User: The target is the effector binding domain of a bacterial transcription activator from Bacillota: MNYRIEQKDAFTIVGVKKRFSHIEGLGENIGRMWSETSAETFEQIAGLGDTEPYGLLGVYSGMYDDNTTDYYIATTTKKSCPETLCELEIPSLTWAIFEITGPMPTAMAEIWGRIFSEWFPTSGYKHAEAPEVEWYSKGDLSATDYKSEIWIPVIKE

The starting minibinder has 88 residues: SKKIRMKLKQIVHVNEAVMPKNEEVKEALEKLLYAILKVDNALEKLEELKEFLKEMMKKKKEGMSEEELAEIIIDYIKNFEKEVLKEI

Predicted starting complex, target first:
């Protein structure tokens, strides 16, 4: 797996949020959220993007006691959050950033599984128990050369 | 607990990497996970399941077909569920 370690300062994301069961069809429901989000909403979100990390993000904010998670489709901004959108502050963290080439959703799903089954056991890092980030490049999500990233918050053991 | 929730996250992602489009596997896994969450030794059961799915990812990398993987996974999960339900 191709990855890098980066320390990043805190940043605020703004976008749409939904709560999903972590057990019951998480990936399918997130895929549906992406498909059902309107072009107008994507344009509103994109128009707010003004600071690093640039671009469109998918963010898991944590897991609650009822085995649900909040998931955001968002961008990073210093602007005030509109009433129709939700914001989340991401703390200053050390990130393991996994670089992905391939079509969505299959390429990203494979790397998610390999992070937990292959990478973590031998990495010398543990999960920092903080939000997880998916970064999406512009372009055709179905392309064989489509670029994306998974950011895992980590603490060196 | 936080350890159980983290392990559950890991299992869901590993399974999606192995069988992202197989609905029968997804349904079987959901039933098993709900059963595991009802027993006192849930973390131990989740660790056992994760090790099995890790082996299935290895077999997929070694060239086992998705159809053969699905058959093995479904059989394992259904037998595991039966054993877990005896402990509820």
């Amino acid at each position: 797996m191709n990855y890098r370690i980066e320390q990043k300062d805190a940043f605020t994301i703004v976008g749409v949020k939904k709560r999903f069961s972590h057990i019951e069809g998480l990936g399918e429901n997130i895929g549906r959220m992406w498909s059902e989000t309107s072009a107008e909403t994507f344009e509103q979100i994109a128009g707010l993007g003004d600071t690093e990390p640039y671009g469109l993000l998918g963010v898991y904010s944590g897991m609650y006691d009822d085995n649900t998670t909040d998931y955001y489709i968002a961008t990073t901004t210093k602007k005030s959050c509109p009433e129709t959108l939700c914001e989340l502050e991401i703390p200053s963290l050390t990130w393991a950033i996994f670089e992905i080439t391939g079509p969505m959703p299959t390429a990203m799903a494979e790397i998610w599984g390999r992070i937990f089954s292959e990478w973590f056991p031998t990495s010398g890092y543990k999960h920092a128990e903080a939000p997880e980030v998916e970064w999406y490049s512009k372009g055709d999500l179905s392309a064989t050369d489509y670029k994306s990233e998974i950011w895992i918050p980590v603490i060196k053991e | 607990s936080k350890k159980i929730r983290m392990k559950l996250k890991q299992i869901v992602h590993v399974n999606e990497a192995v069988m992202p489009k197989n609905e029968e596997v997804k349904e079987a896994l959901e039933k098993l996970l709900y059963a595991i969450l009802k027993v006192d030794n849930a973390l131990e059961k989740l660790e056992e399941l994760k090790e099995f799915l890790k082996e299935m990812m290895k077999k997929k990398k070694e060239g086992m077909s998705e159809e053969e993987l699905a058959e093995i996974i479904i059989d394992y999960i259904k037998n595991f569920e039966k054993e877990v339900l005896k402990e509820i």

Where does it sit?

Expert: Its first helix lies against the target helix carrying W112 and F116 and reaches target M63 and E132. Helix 2 meets the target loop around I23, and helix 3 approaches target E118. All structures and binding outcomes here are computed predictions, not measurements.

User: What happens with L to Y at position 8 and A to N at position 17?

Expert: In helix 1, L8 grazes target H22, I23 and N67, while A17 rests on target E110. Predicted binding is much weaker, with no reliable placement of the binder. Tyrosine may be too bulky, though either change could be responsible.

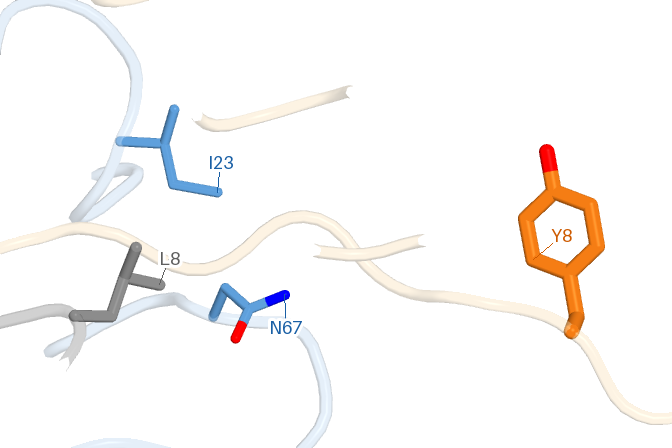
L to Y at position 8, with the old side chain gray, the new one orange, and target I23 and N67 blue. Each close-up shows one of several predicted models, with close polar atoms joined by dashes; the text counts only contacts that most of the models share.

User: And K to G at position 9 with E to K at position 16?

Expert: K9 forms a salt bridge with target E132 and contacts target H22, M63 and F116; E16 only brushes target A109. Computed binding goes down sharply, and the pose is uncertain. Glycine removes the charge pair and may loosen the helix.

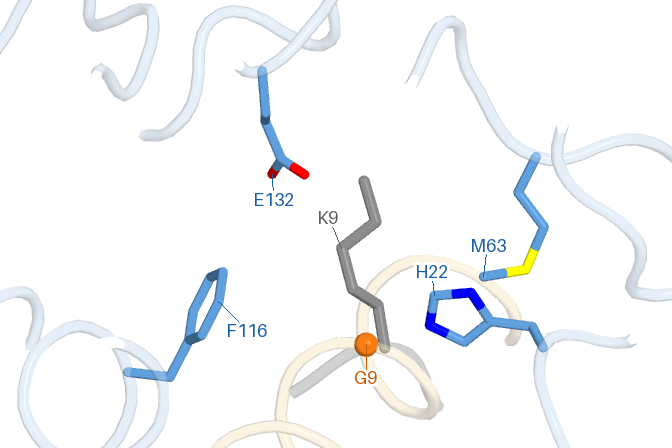
K to G at position 9, with target H22, M63, F116 and E132.

User: What about H to I at position 13 and E to H at position 30?

Expert: H13 lies against target W112 and F116. E30, in helix 2, touches target I23 and E24 and hydrogen-bonds to the backbone of target G25. The design underperforms badly in silico. Without a dependable pose, neither change can be singled out.

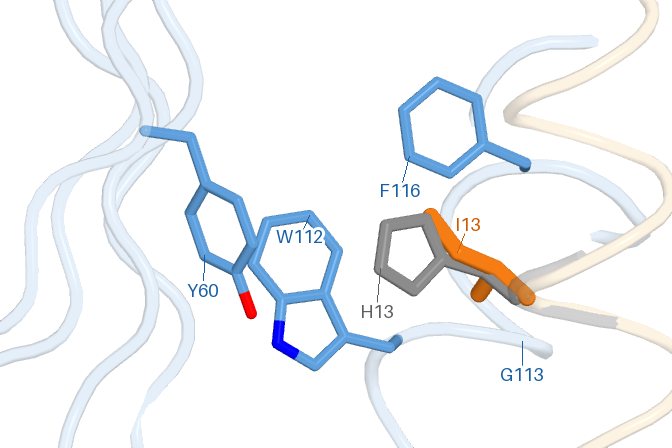
H to I at position 13, near target W112, G113 and F116.

User: K to N at position 2, alone?

Expert: K2 pairs with target E129. The modelled interaction gets much weaker, leaving no convincing arrangement. Short, neutral asparagine probably cannot replace that electrostatic attraction.

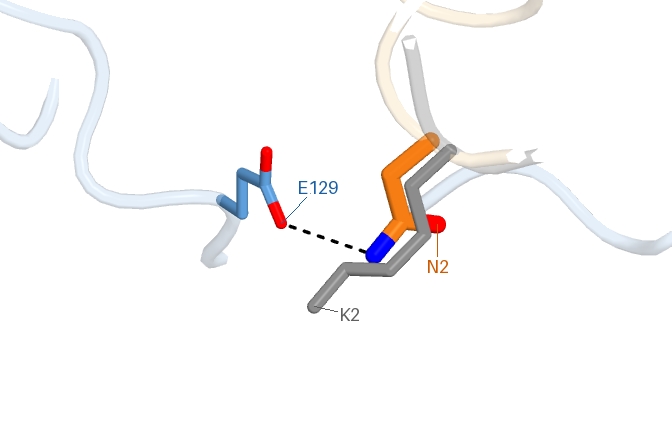
K to N at position 2, beside target E129.

User: How about A to F at position 17 with Y to K at position 34?

Expert: A17 touches target E110, while Y34 in helix 2 covers target I23 and E24, hydrogen-bonding to the latter. Predicted binding is weaker. F17 adds target A109, and K34 makes a salt bridge with target E24 but leaves I23. Lost aromatic packing or extra bulk at 17 may outweigh those gains.

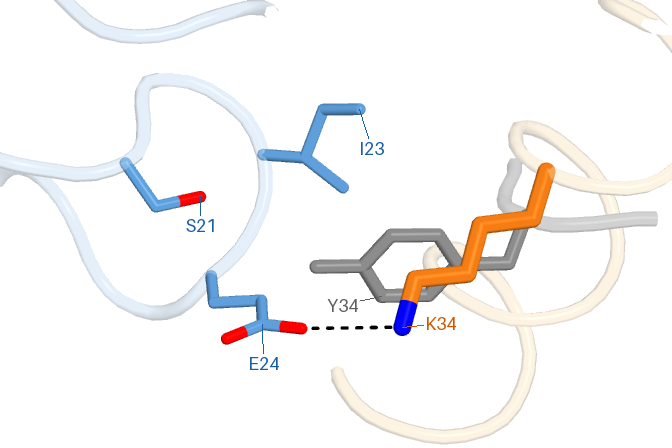
Y to K at position 34, with target S21, I23 and E24.

User: What does R to Q at position 5 do?

Expert: R5 lies on target M63, hydrogen-bonds to its backbone and pairs with target D65. Computed binding goes up greatly, making this the parent sequence. Q5 nestles against target M63, Y64 and N67, hydrogen-bonding to N67. That bond may suit this loop, though the contacts hardly explain so large a gain.

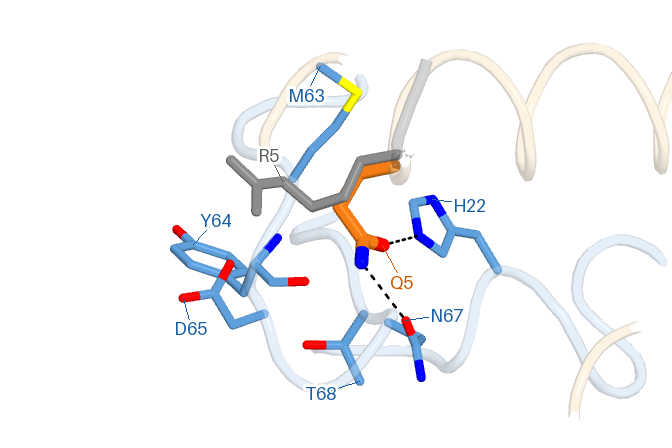
R to Q at position 5, near target M63, Y64, D65 and N67.

User: From there, L to Y at position 8 and K to Y at position 54?

Expert: L8 now rests on target I23; K54, in helix 3, skims target S117 and P121. The modelled interaction gets far weaker, with no trustworthy pose. A second loss involving Y8 suggests crowding, although neither design isolates it.

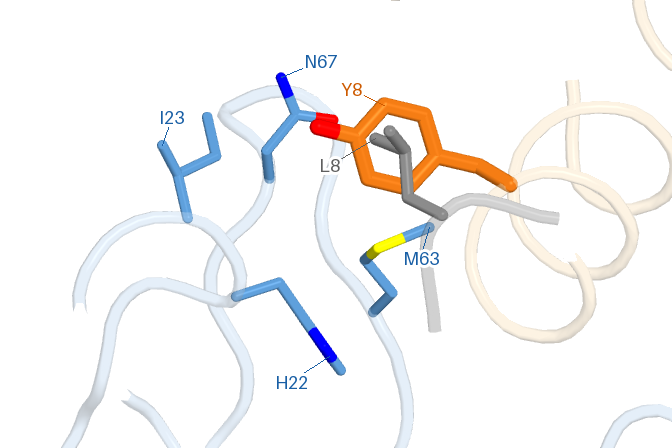
L to Y at position 8, among target H22, I23, M63 and N67.

User: And M to R at position 6?

Expert: M6 sits against target M63 and H127. Predicted binding is much weaker, and the binder finds no clear placement. This patch probably prefers a nonpolar side chain to a charge.

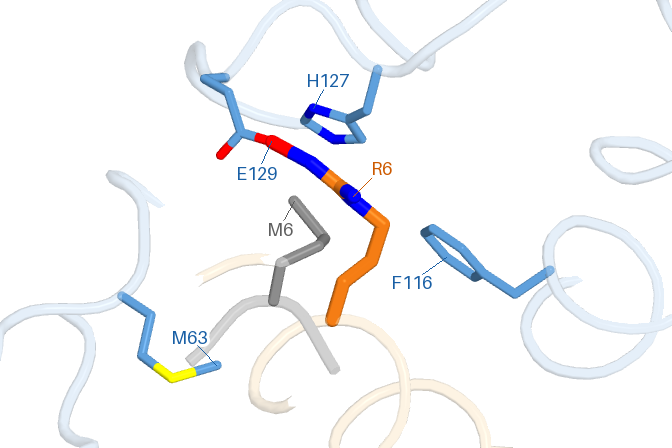
M to R at position 6, with target M63, F116, H127 and E129.

User: What of L to I at position 8 with K to G at position 21?

Expert: L8 contacts target I23, while K21, in a loop, has no lasting target contact. This design outperforms the parent sequence in silico and replaces it. I8 still touches target I23, and G21 gains no steady partner, so the contacts leave the improvement unexplained.

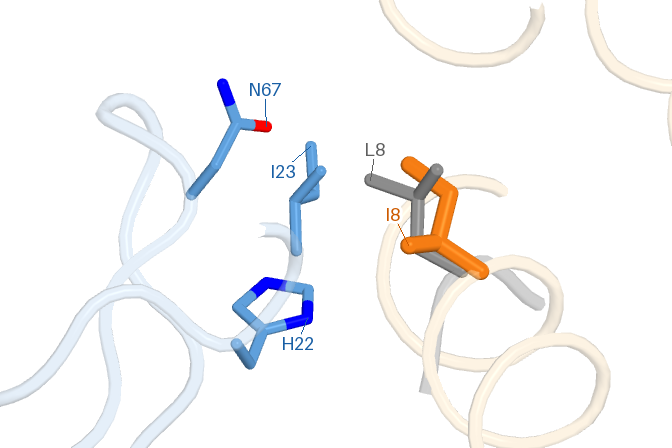
L to I at position 8, beside target H22, I23 and N67.

User: Y to R at position 34?

Expert: Y34 covers target I23 and hydrogen-bonds to target E24. Computed binding is about level, so the parent sequence keeps tyrosine. R34 forms a salt bridge with target E24, perhaps offsetting the lost ring contacts.

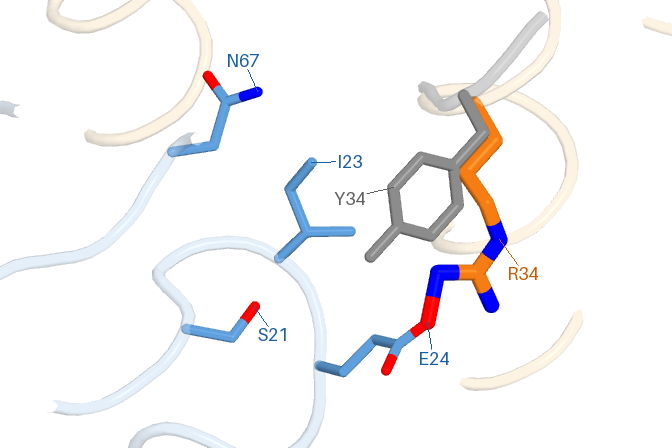
Y to R at position 34, near target I23 and E24.

User: How about A to G at position 17 and K to T at position 50?

Expert: A17 meets target E110, and K50 in helix 3 hydrogen-bonds to the backbone of target F116. Computed binding goes down steeply. G17 scarcely reaches the target, and T50 has no steady contact. Either loss could matter, as could glycine's poor helix propensity.

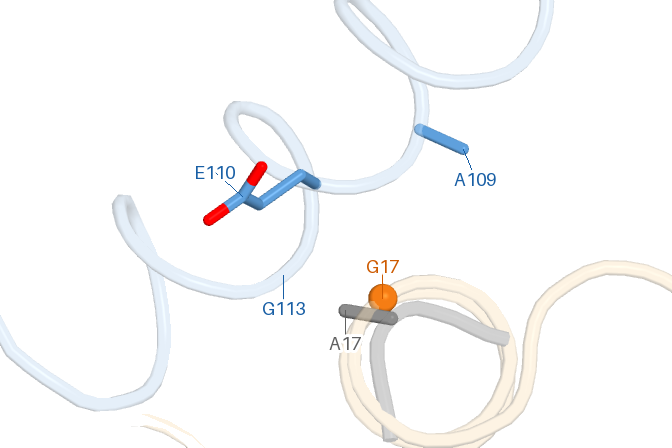
A to G at position 17, with target A109, E110 and G113.

User: And E to D at position 30 with L to K at position 37?

Expert: E30 touches target I23 and the like-charged E24; L37 grazes target I23 and N67. The design underperforms heavily in silico, with its placement unresolved. Shortening one side chain and charging the other may disrupt packing around target I23.

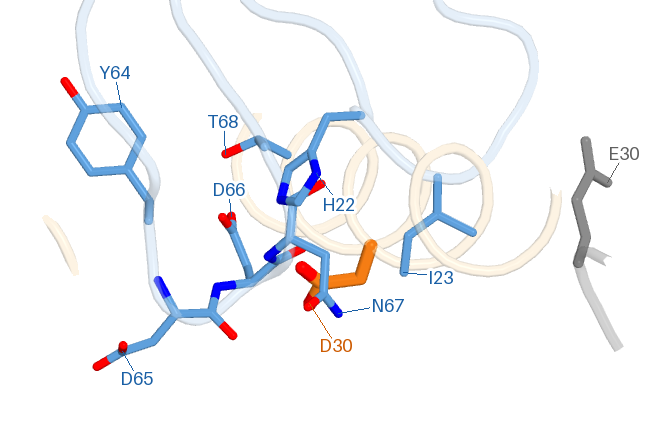
E to D at position 30, with target H22, I23 and N67.

User: What about V to I at position 14 and K to D at position 61?

Expert: V14 contacts target G113 and S117. K61, in helix 3, pairs with target E118 but sits near the positive target R114. Predicted binding is stronger, and both changes enter the parent sequence. I14 also reaches target F116, while D61 pairs with target R114 at the price of lying near E118. Fuller packing, the switched salt bridge or both may help.

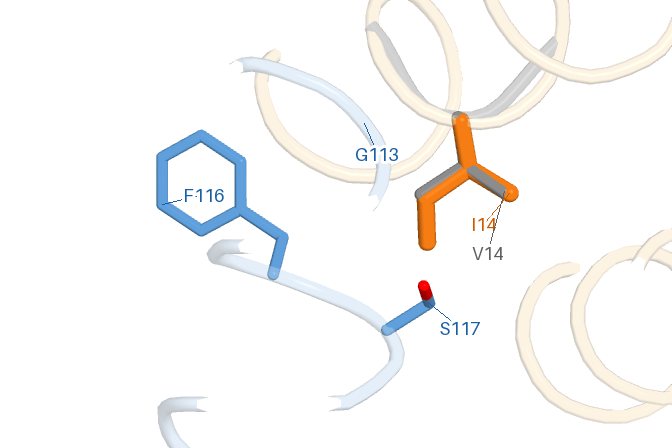
V to I at position 14, against target G113, F116 and S117.

User: A to L at position 17 with Y to K at position 34?

Expert: A17 rests on target E110, and Y34 on target I23 and E24. The modelled interaction gets much weaker. L17 adds target G113 and R114, which binder I14 and M57 respectively lose; K34 pairs with target E24 but misses I23. Leucine may displace its neighbours, though lysine could share the blame.

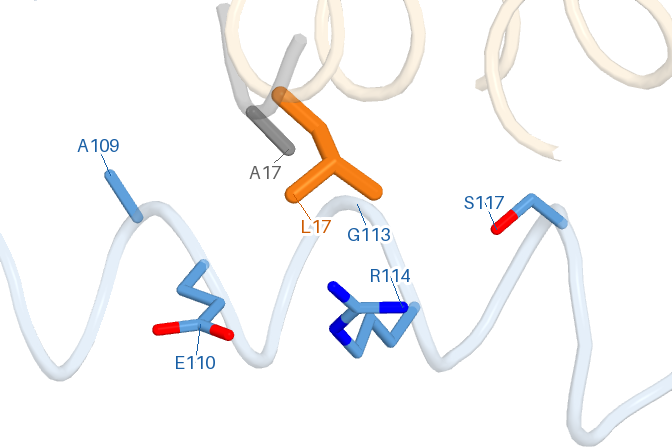
A to L at position 17, near target E110, G113 and R114.

User: What follows from K to E at position 9 and I to H at position 14?

Expert: K9 pairs with target E132, and I14 lies on target G113, F116 and S117. Predicted binding is far weaker, and no credible pose emerges. E9 would likely repel target E132, while histidine may fit poorly against target F116.

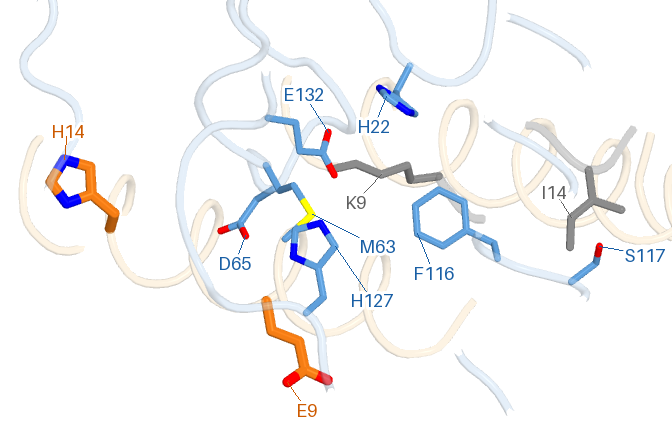
K to E at position 9 and I to H at position 14, with target F116, S117 and E132.

User: And K to I at position 9 with E to Q at position 16?

Expert: K9 touches target H22 and M63 besides its salt bridge; E16 skims target A109. Computed binding goes down markedly. The binder docks differently, with I9 on target W34, Y136 and L141, suggesting that lysine helps fix the original orientation.

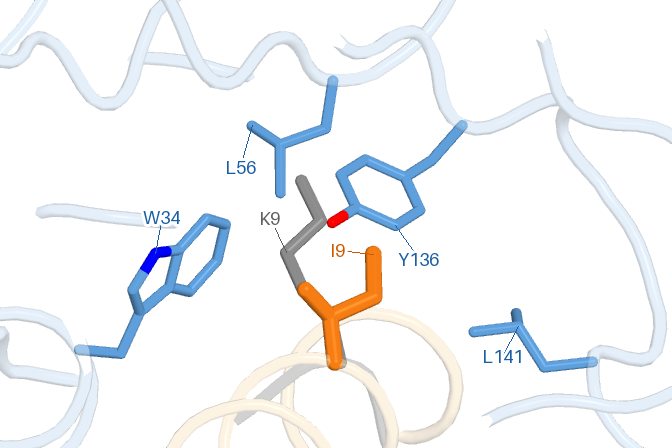
K to I at position 9, with target W34, L56, Y136 and L141.

User: What does Q to R at position 5 do?

Expert: Q5 now touches only target M63. Predicted binding is essentially unchanged, so glutamine stays. R5 regains its backbone bond to target M63 and its salt bridge with target D65. Glutamine's earlier advantage apparently depends on context; its bond to target N67 is already absent from this parent sequence.

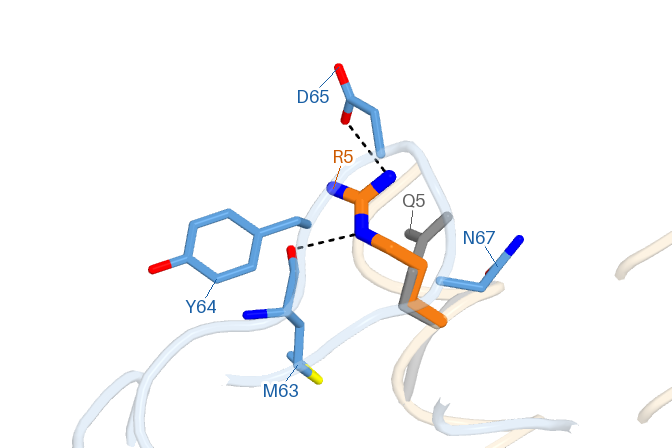
Q to R at position 5, beside target M63, Y64, D65 and N67.

User: How about I to A at position 8 and K to Q at position 54?

Expert: I8 contacts target I23, and K54 target S117. The design roughly matches the parent sequence in silico, and neither change is kept. A8 hardly reaches target I23, while Q54 hydrogen-bonds to the backbone of target S117, so the effects may cancel.

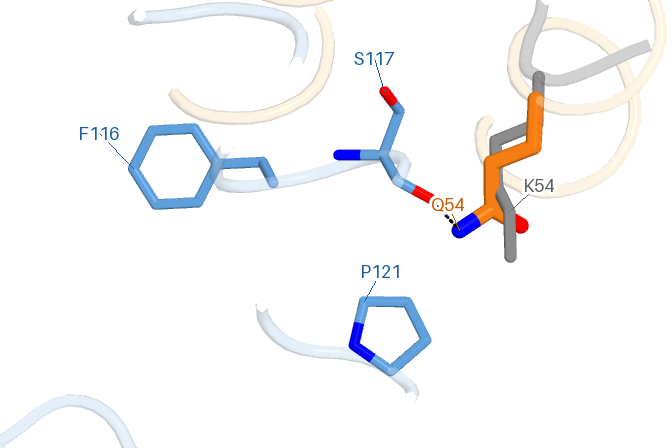
K to Q at position 54, near target F116, S117 and P121.

User: Which design ranks highest, and what does this target want?

Expert: The best carries Q5, I8, I14, G21 and D61, with much stronger predicted binding than the start: SKKIQMKIKQIVHINEAVMPGNEEVKEALEKLLYAILKVDNALEKLEELKEFLKEMMKKKDEGMSEEELAEIIIDYIKNFEKEVLKEI

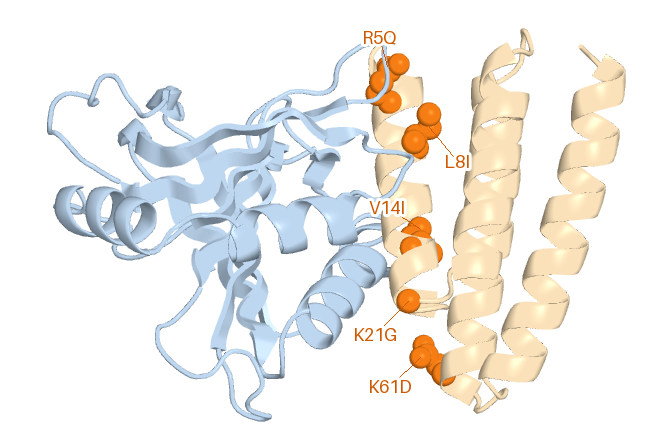
The whole complex, target pale blue and binder pale orange, with side chains differing from the start as orange spheres.

The predictions favor an interface built on helix 1: lysines at 2 and 9, the latter paired with target E132, nonpolar M6 against target M63, and H13 and I14 around target F116. They favor a modest aliphatic residue at 8 and alanine at 17, while position 5 can accept glutamine or arginine.

In helix 2, they favor E30 and L33 against target I23, with tyrosine or arginine at 34 engaging target E24. In helix 3, acidic D61 pairs with target R114.

They argue against asparagine at 2, arginine at 6, tyrosine at 8, replacing K9, and either bulk or glycine at 17. Only the first two warnings rest on isolated changes; the others are inferred from pairs.